# Design review: a nanobody against a Streptomyces LysR family regulator

The starting design was a 126-residue nanobody that sat across a helical face and an adjoining loop of its target, a LysR family transcriptional regulator from Streptomyces. Every structure and every effect on binding described here was computed, not measured.

Target sequence: MELRSLRHFSALAETLNFRVAAEHLHLTQPALTRSIAALERELGVQLFDRDKRHVALTADGAELLERAGEVLADAERLPPPPRG

Starting nanobody: QVQLQESGGGLVQAGGSLRLSCAASERTDGIDAMGWFRQGPGKEREFAAAIWLRDGDTYYADSVKGRFTISRDNDKNTVYLQMNSLKPDDTAVYYCAAYLFATEDDLYSRDNVDYWGQGTQVTVSS

Backbone model:
């Protein structure tokens, strides 16, 4: 699981709107939808409810959101990778 | 990952009928909706019809309402477009579309389509 996938997930979880999250991430909407689908497949769980009218977080999504906040905060404290 | 394969295109006289099929390579339980766009000569790719896979609700462009019917067979991972009362203006390449995460408003724009088929030509002669 890549940190980029967690950042995509977190942006969608904050906005609950694929178009808005994609704009914040500088992605097309299909690029974001495919990233989220790939993450759900990797984890074997549904992170967002599939509803015709709105996007909503599942219970598994809420759990991941809490853990993602911890992981992303820790990653920001790591020193930059060495220059090769 | 999702591959879409259209079939059923061809040449037909005005007033005739054709049935297009689009089969998805994987189970459709990860796909919210499937549908059809079409691109006529010198025109942009435009929405024709879509179906919500979980409940079967259907959505149509005004230009095809009453003449086209979209349907699904979730066991075969396939959607169909029955096209009746065809007109020369229906001449186009018809593209199957799949949406991984969609709201109803997302269905009408080509920019929200996650996967496209290769397209099948429909030609309606006068």
């Amino acid at each position: 699981m890549e940190l980029r996938s967690l950042r995509h997930f977190s942006a969608l979880a904050e906005t609950l709107n694929f178009r808005v999250a994609a704009e914040h991430l500088h992605l097309t909407q299909p690029a974001l939808t495919r990233s989220i689908a790939a993450l759900e497949r990797e984890l074997g769980v549904q992170l967002f409810d599939r509803d015709k009218r709105h996007v909503a977080l599942t219970a598994d999504g809420a759990e991941l959101l809490e853990r993602a906040g911890e992981v992303l905060a820790d990653a920001e404290r790591l020193p930059p990778p060495p220059r090769g | 990952q999702v591959q879409l394969q259209e079939s059923g295109g061809g040449l037909v006289q005005a007033g005739g009928s054709l049935r297009l099929s689009c089969a998805a390579s994987e189970r459709t339980d990860g796909i919210d909706a499937m549908g059809w766009f079409r691109q006529g000569p010198g025109k942009e790719r435009e929405f024709a019809a879509a179906i919500w896979l979980r409940d079967g609700d259907t959505y149509y462009a005004d230009s095809v309402k009453g003449r086209f019917t979209i349907s699904r067979d979730n066991d075969k991972n396939t959607v169909y477009l029955q096209m009746n009362s065809l007109k020369p203006d229906d001449t186009a390449v018809y593209y199957c579309a799949a949406y991984l995460f969609a709201t109803e408003d997302d269905l009408y724009s080509r920019d929200n389509v996650d996967y496209w088929g290769q397209g099948t030509q429909v030609t309606v002669s006068s």

Residues are numbered sequentially along each chain, not by an antibody scheme.

CDR3 covered the helical face. Its F101 lay against target F18, T33, I36, A37, E40 and R50, while L100 and Y115 rested on target R34. Binder D114 hydrogen-bonded to target T33 and made a backbone hydrogen bond with R34.

At the target's basic loop, D32 of CDR1 formed a salt bridge with R50. Target K52 was surrounded by binder W52, D55, D57, T103 and E104, with the aspartates supplying salt bridges and E104 bonding backbone to backbone.

## CDR3 and the CDR1 flank

The first variant changed the binder by A102H and E104Y, and predicted binding was impaired. Binder A102 had only grazed target D51 and K52, whereas E104 had lain against K52 and bonded to its backbone. The variant could not be placed reliably on the target. Larger rings may have crowded this stretch of CDR3, but their effects could not be separated.

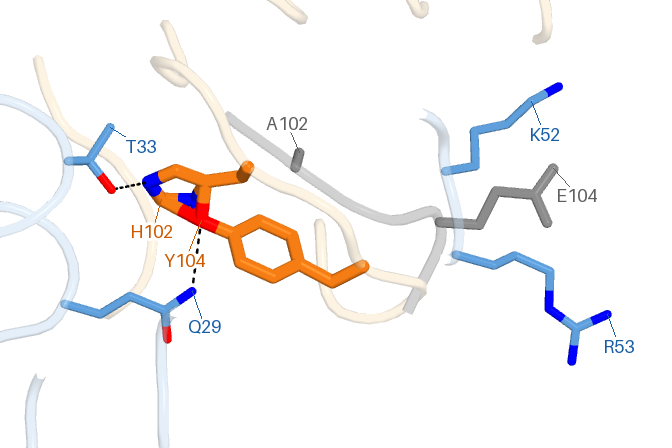
A102H and E104Y near target Q29, T33, K52 and R53, with old side chains in gray, new ones in orange and target residues in blue. Throughout, dashed lines are the polar contacts of just the one model drawn; the text follows the consensus of the predictions, so the two can differ.

Introduced into the starting design, D106P gave a lower predicted affinity. Binder D106 had made only slight contact with target Q29, and no dependable binding arrangement emerged for the variant. Proline restricts the backbone, so it may have disturbed the shape of CDR3.

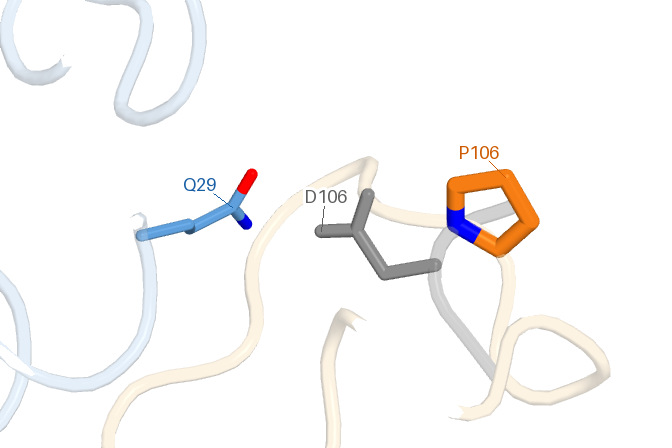
D106P beside target Q29, with the variant laid onto the earlier design's pose.

With G30P, L100Q and Y115W in place, the binder was expected to bind worse. Binder G30 had brushed target R50, and L100 and Y115 had both leaned on target R34. The new contacts were uncertain. A stiffer CDR1 or altered packing around the arginine could have been responsible.

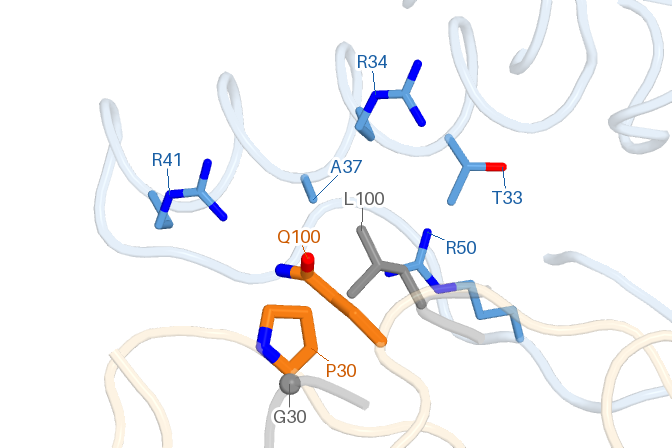
L100Q and G30P with target T33, R34, A37, R41 and R50.

The G30E and D114A substitutions seemed to help greatly in the model. Binder E30 formed a salt bridge with target R41 and a backbone hydrogen bond with R50, which glycine had scarcely reached. Binder A114 gave up the hydrogen bond to target T33 but kept the backbone bond with R34. Binder L100 settled onto T33 and lost its backbone bond to R50, and binder R27 came against target R41 despite their like charges.

An acid within reach of R41 may have been worth more than one beside T33, though neither substitution was tested alone. Both were carried forward in the best design so far.

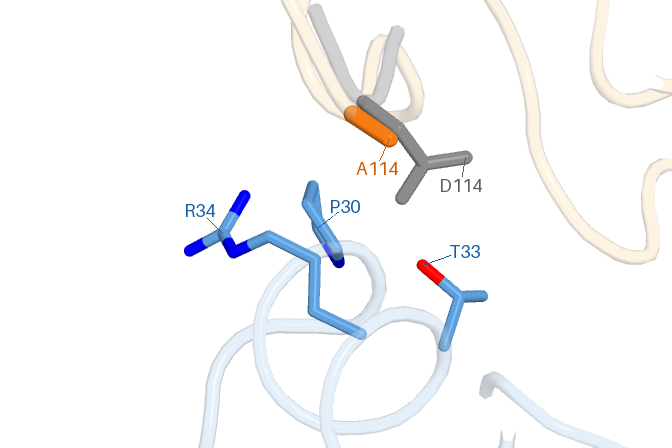
D114A with target P30, T33 and R34.

## Around the target's basic loop

Carrying R54K and D55P, the binder formed a far weaker predicted interaction than the best design so far. Binder R54 had hydrogen-bonded to the backbone of target R50, and D55 had paired with target K52. The variant found no convincing placement. Proline cannot form that salt bridge and lysine lacks arginine's broad hydrogen-bonding group, so either could have contributed.

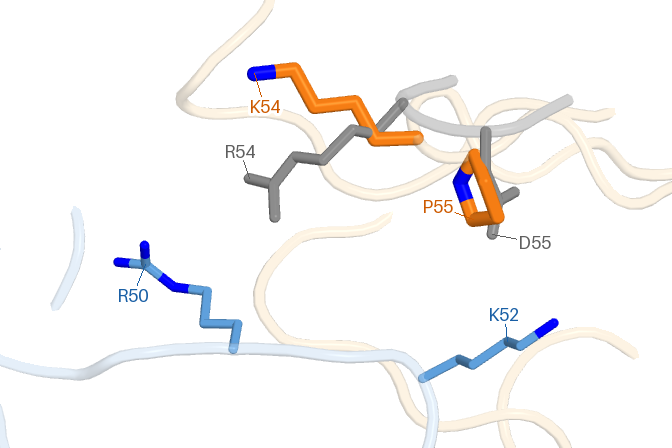
D55P and R54K with target R50 and K52.

The model suggested that D32R, R54K and E104Y greatly hindered recognition of the target. Binder D32 had formed a salt bridge with target R50, but R32 merely skimmed target Q46 and F48. Binder K54 lost arginine's bond to the R50 backbone and held no lasting contact. Binder Y104 kept the backbone bond and packing at target K52 but lost the salt bridge E104 made in the best design so far. A hydrogen bond from binder D106 to target Q29 also disappeared. Removing acids and adding positive charge probably suited this basic loop poorly.

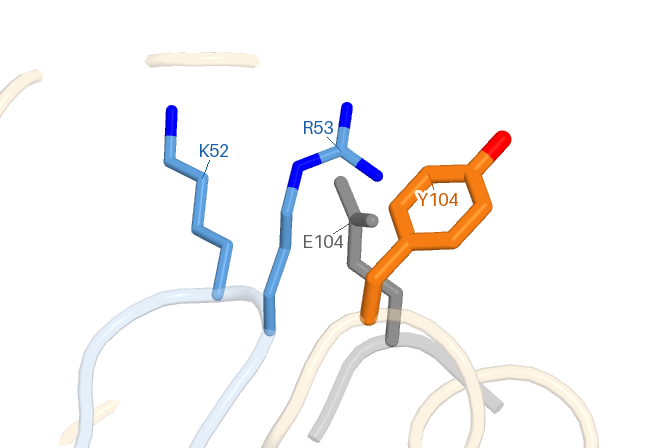
E104Y with target K52 and R53.

The binder was changed by A102Y alone, and a large predicted impairment followed. Alanine had sat at the fringe of target D51 and K52, and the tyrosine variant gave no trustworthy complex. Together with the earlier variant containing histidine, this suggested that position 102 had little room for a ring.

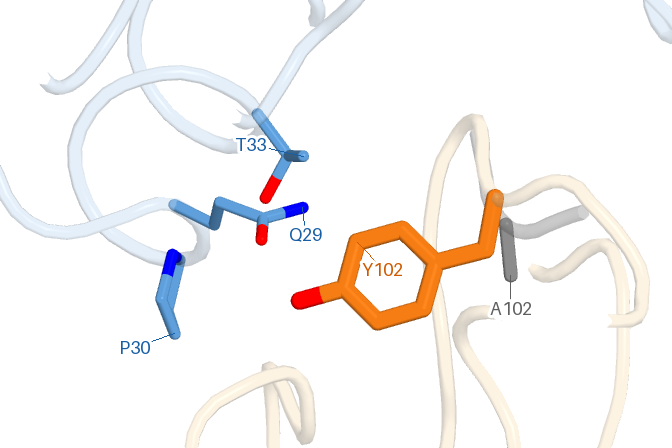
A102Y with target Q29, P30 and T33.

Introduced together, R54S, F101W and T103N severely compromised the computed affinity. Binder R54 had bonded to the target R50 backbone, F101 had nestled among target F18, T33, I36 and their neighbours, and T103 had lain on target K52 and R53. The replacements could not be located with confidence. Tryptophan may have been too large for the phenylalanine site, but this variant did not isolate it.

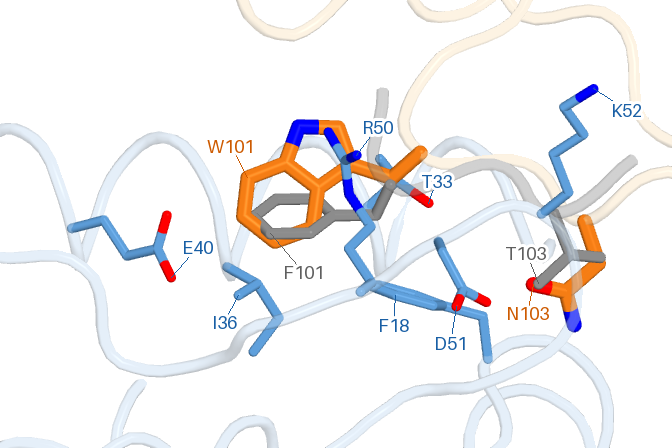
F101W and T103N with target F18, T33, I36, E40, R50, D51 and K52.

With W52Y in place, the binder was predicted to bind better. Tyrosine lay against target K52, as tryptophan had, and the only new contact brought binder R54 near the like-charged target R50. An aromatic ring suits the long side chain of lysine, but the contacts did not explain the preference for tyrosine. W52Y joined G30E and D114A in the best design so far.

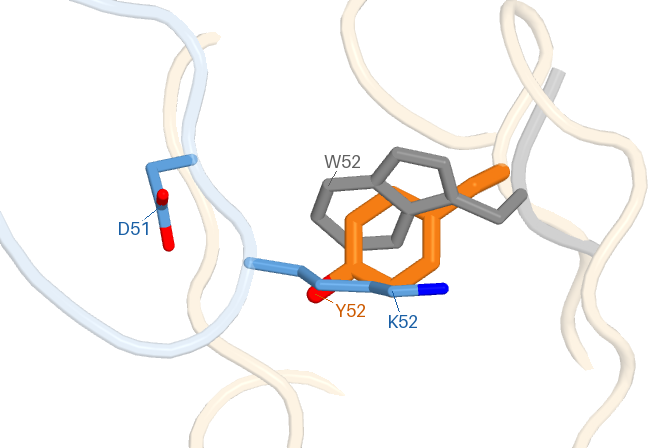
W52Y with target D51 and K52.

The Y59D substitution seemed to hurt modelled binding badly. Binder Y59 had lightly touched target K52, and aspartate made no stable contact despite its complementary charge. Target Q29 exchanged its hydrogen bond with binder D106 for one with N112. These small shifts hardly accounted for the loss, so the tyrosine may have been supporting the binder's own loops.

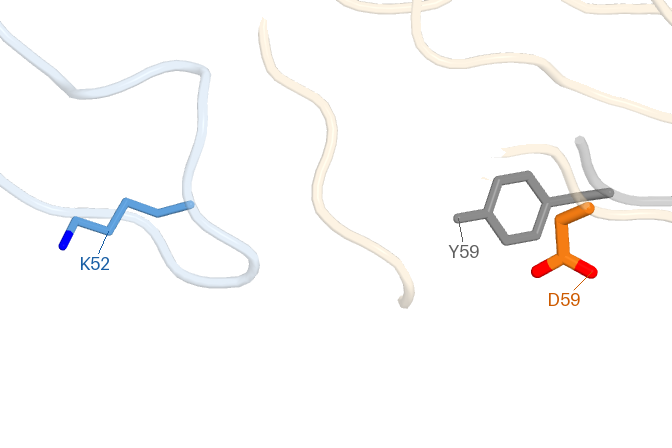
Y59D with target K52.

## The helical face

Carrying N112F, the binder formed a predicted interaction that roughly matched that of the best design so far. Asparagine had grazed target Q29 and P30, whereas phenylalanine rested on F18 and Q29. Binder T103 gained contact with target R53 and H54, but D106 lost its hydrogen bond to Q29. The added packing may have been offset by that loss, and the variant was not kept.

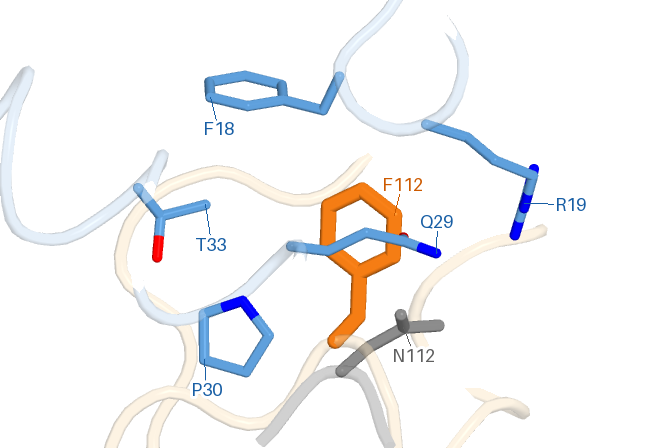
N112F with target F18, R19, Q29, P30 and T33.

The model suggested that Y115I hindered recognition. Tyrosine had lain along target R34, while isoleucine made no persistent contact, and new packing of binder T103 on target R53 did not compensate. A short, branched side chain probably could not cover the arginine as a flat ring did.

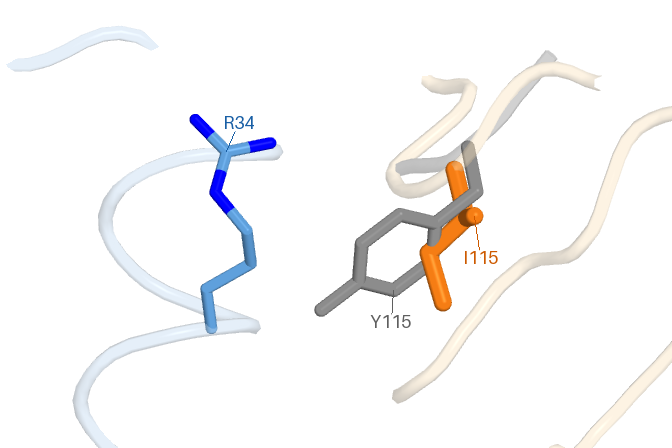
Y115I with target R34.

Changing the binder by L100F sharply impaired predicted binding. In the best design so far, leucine had fitted against target T33 and R34 and again made a backbone hydrogen bond with R50. No reliable arrangement was found with phenylalanine, whose larger, rigid side chain may not have fitted against the helix.

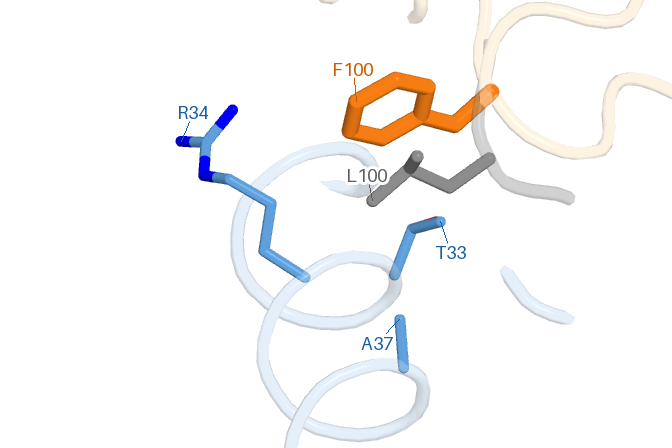
L100F with target T33, R34 and A37.

Introduced into the binder, D55E, N112D and A114P gave a much lower expected affinity. Binder D55 had paired with target K52, N112 had skirted target Q29 and P30, and A114 had made a backbone hydrogen bond with target R34. The variant's placement was uncertain. Proline, which lacks an amide hydrogen, may have disrupted that backbone bond, although the longer acid at 55 or the new charge at 112 could also have mattered.

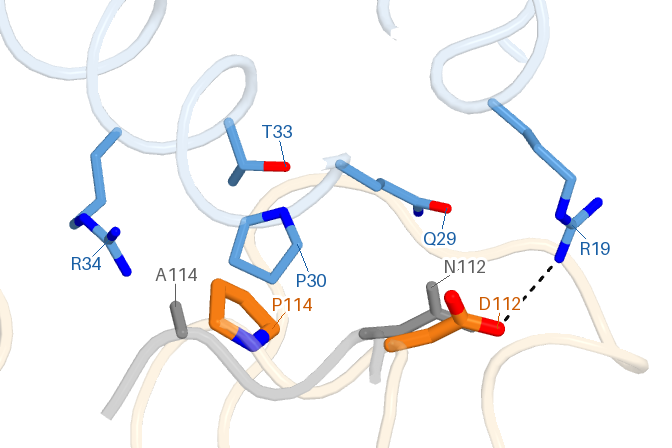
A114P and N112D with target R19, Q29, P30, T33 and R34.

With Y52E, F101W and Y115R in place, the binder was predicted to bind far worse. The original rings had covered target K52, the patch around F18 and I36, and R34, respectively. No credible complex emerged to show what replaced those contacts. Lost aromatic packing, excess bulk at 101 and repulsion between binder R115 and target R34 were all possible causes.

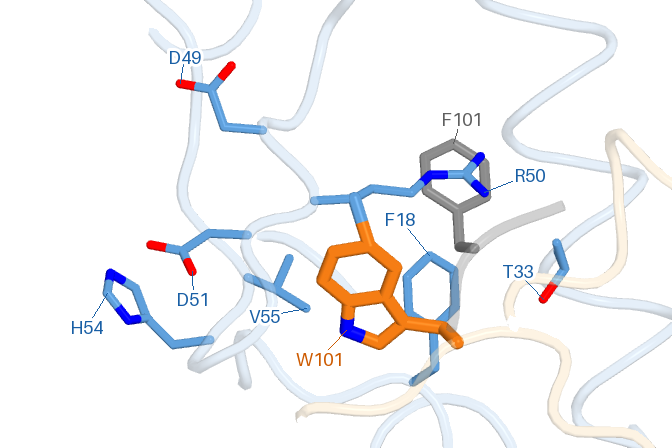
F101W with target F18, T33, D49, R50, D51, H54 and V55.

## CDR2 and the rim at target Q29

The R54S substitution, on its own, seemed to hurt computed binding greatly. Binder R54 had lain against target R50 and hydrogen-bonded to its backbone, and the serine variant had no well-defined position on the target. Arginine's reach and hydrogen bonding apparently outweighed the cost of neighbouring positive charges.

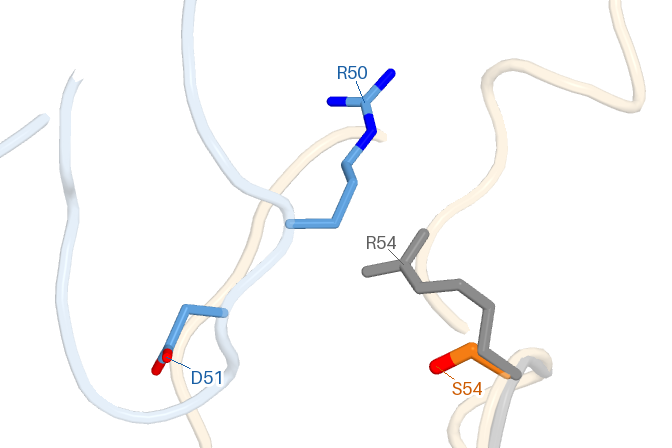
R54S near target R50 and D51, with the variant laid onto the earlier design's pose.

Carrying Y59I, the binder formed a far weaker modelled interaction than the best design so far. The faint contact with target K52 vanished, as did the hydrogen bond between binder D106 and target Q29. Neither an acid nor a branched hydrophobic residue had replaced Y59 successfully, which suggested a structural role that its target contacts did not reveal.

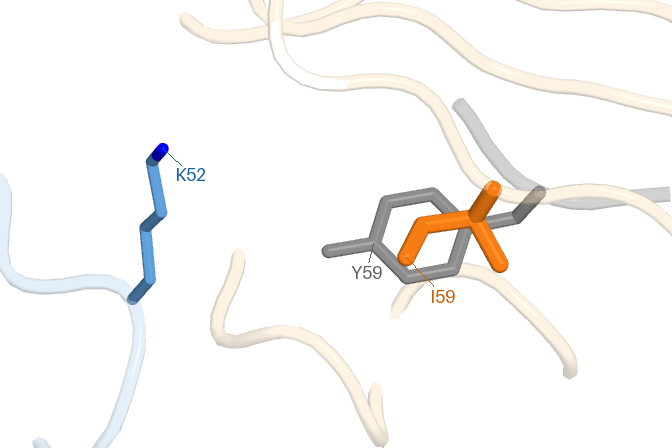
Y59I with target K52.

The model suggested that Y99N, D111E and N112F together enhanced recognition. Binder position 99 had no lasting target contact before or after. Binder D111 had brushed target P30, and E111 brushed both Q29 and P30. Binder F112 replaced asparagine's glancing contacts with packing on target F18, Q29 and T33. As with N112F alone, binder T103 gained target R53 and H54, and D106 lost its bond to Q29.

Because N112F alone had made little difference, the gain appeared to need at least one of its companions, perhaps to let CDR3 seat the ring against T33. All three substitutions were kept.

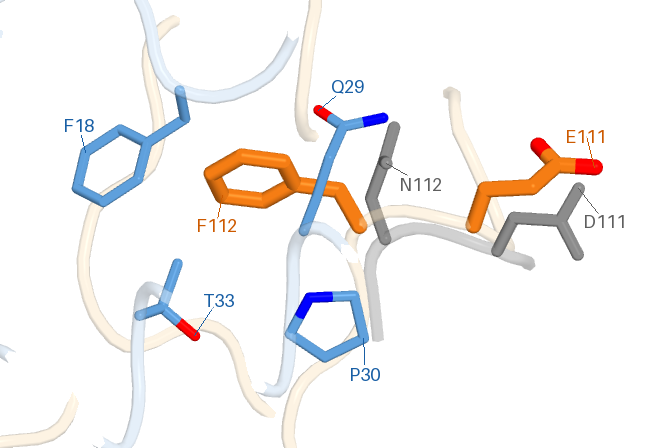
N112F and D111E with target F18, Q29, P30 and T33.

## The whole interface

The best design overall carried G30E, W52Y, Y99N, D111E, N112F and D114A. It was predicted to bind far better than the starting design, and its interface was modelled with confidence.

Final nanobody: QVQLQESGGGLVQAGGSLRLSCAASERTDEIDAMGWFRQGPGKEREFAAAIYLRDGDTYYADSVKGRFTISRDNDKNTVYLQMNSLKPDDTAVYYCAANLFATEDDLYSREFVAYWGQGTQVTVSS

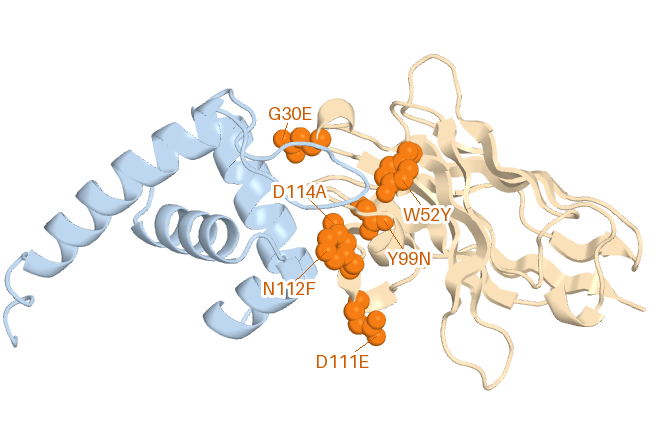
The final complex, with the target in pale blue, the binder in pale orange and the side chains that differ from the start as orange spheres.

## What this target wants from a binder

On the helical face, the predictions favored closely sized hydrophobic and aromatic side chains: binder F101 in the patch around target F18, T33, I36 and A37, L100 against T33 and R34, and Y115 along R34. Binder F112 extended this surface, but improved predicted binding only in company with N99 and E111.

Around the target's basic residues, they favored acids supported by packing. Binder E30 paired with target R41, having arrived with A114 in the largest predicted gain. Binder D55 and D57 paired with target K52, while Y52, T103 and E104 enclosed it and E104 held its backbone. Single substitutions supported tyrosine over tryptophan at 52, and keeping both R54, despite its charge, and Y59, despite its slight contact.

The predictions disfavored rings at binder positions 100 and 102, isoleucine at 115 and proline at 106. Tryptophan at 101, arginine at 32, lysine at 54, tyrosine at 104 and proline at 30, 55 or 114 appeared only in combinations predicted to bind worse, so the case for avoiding each is less certain.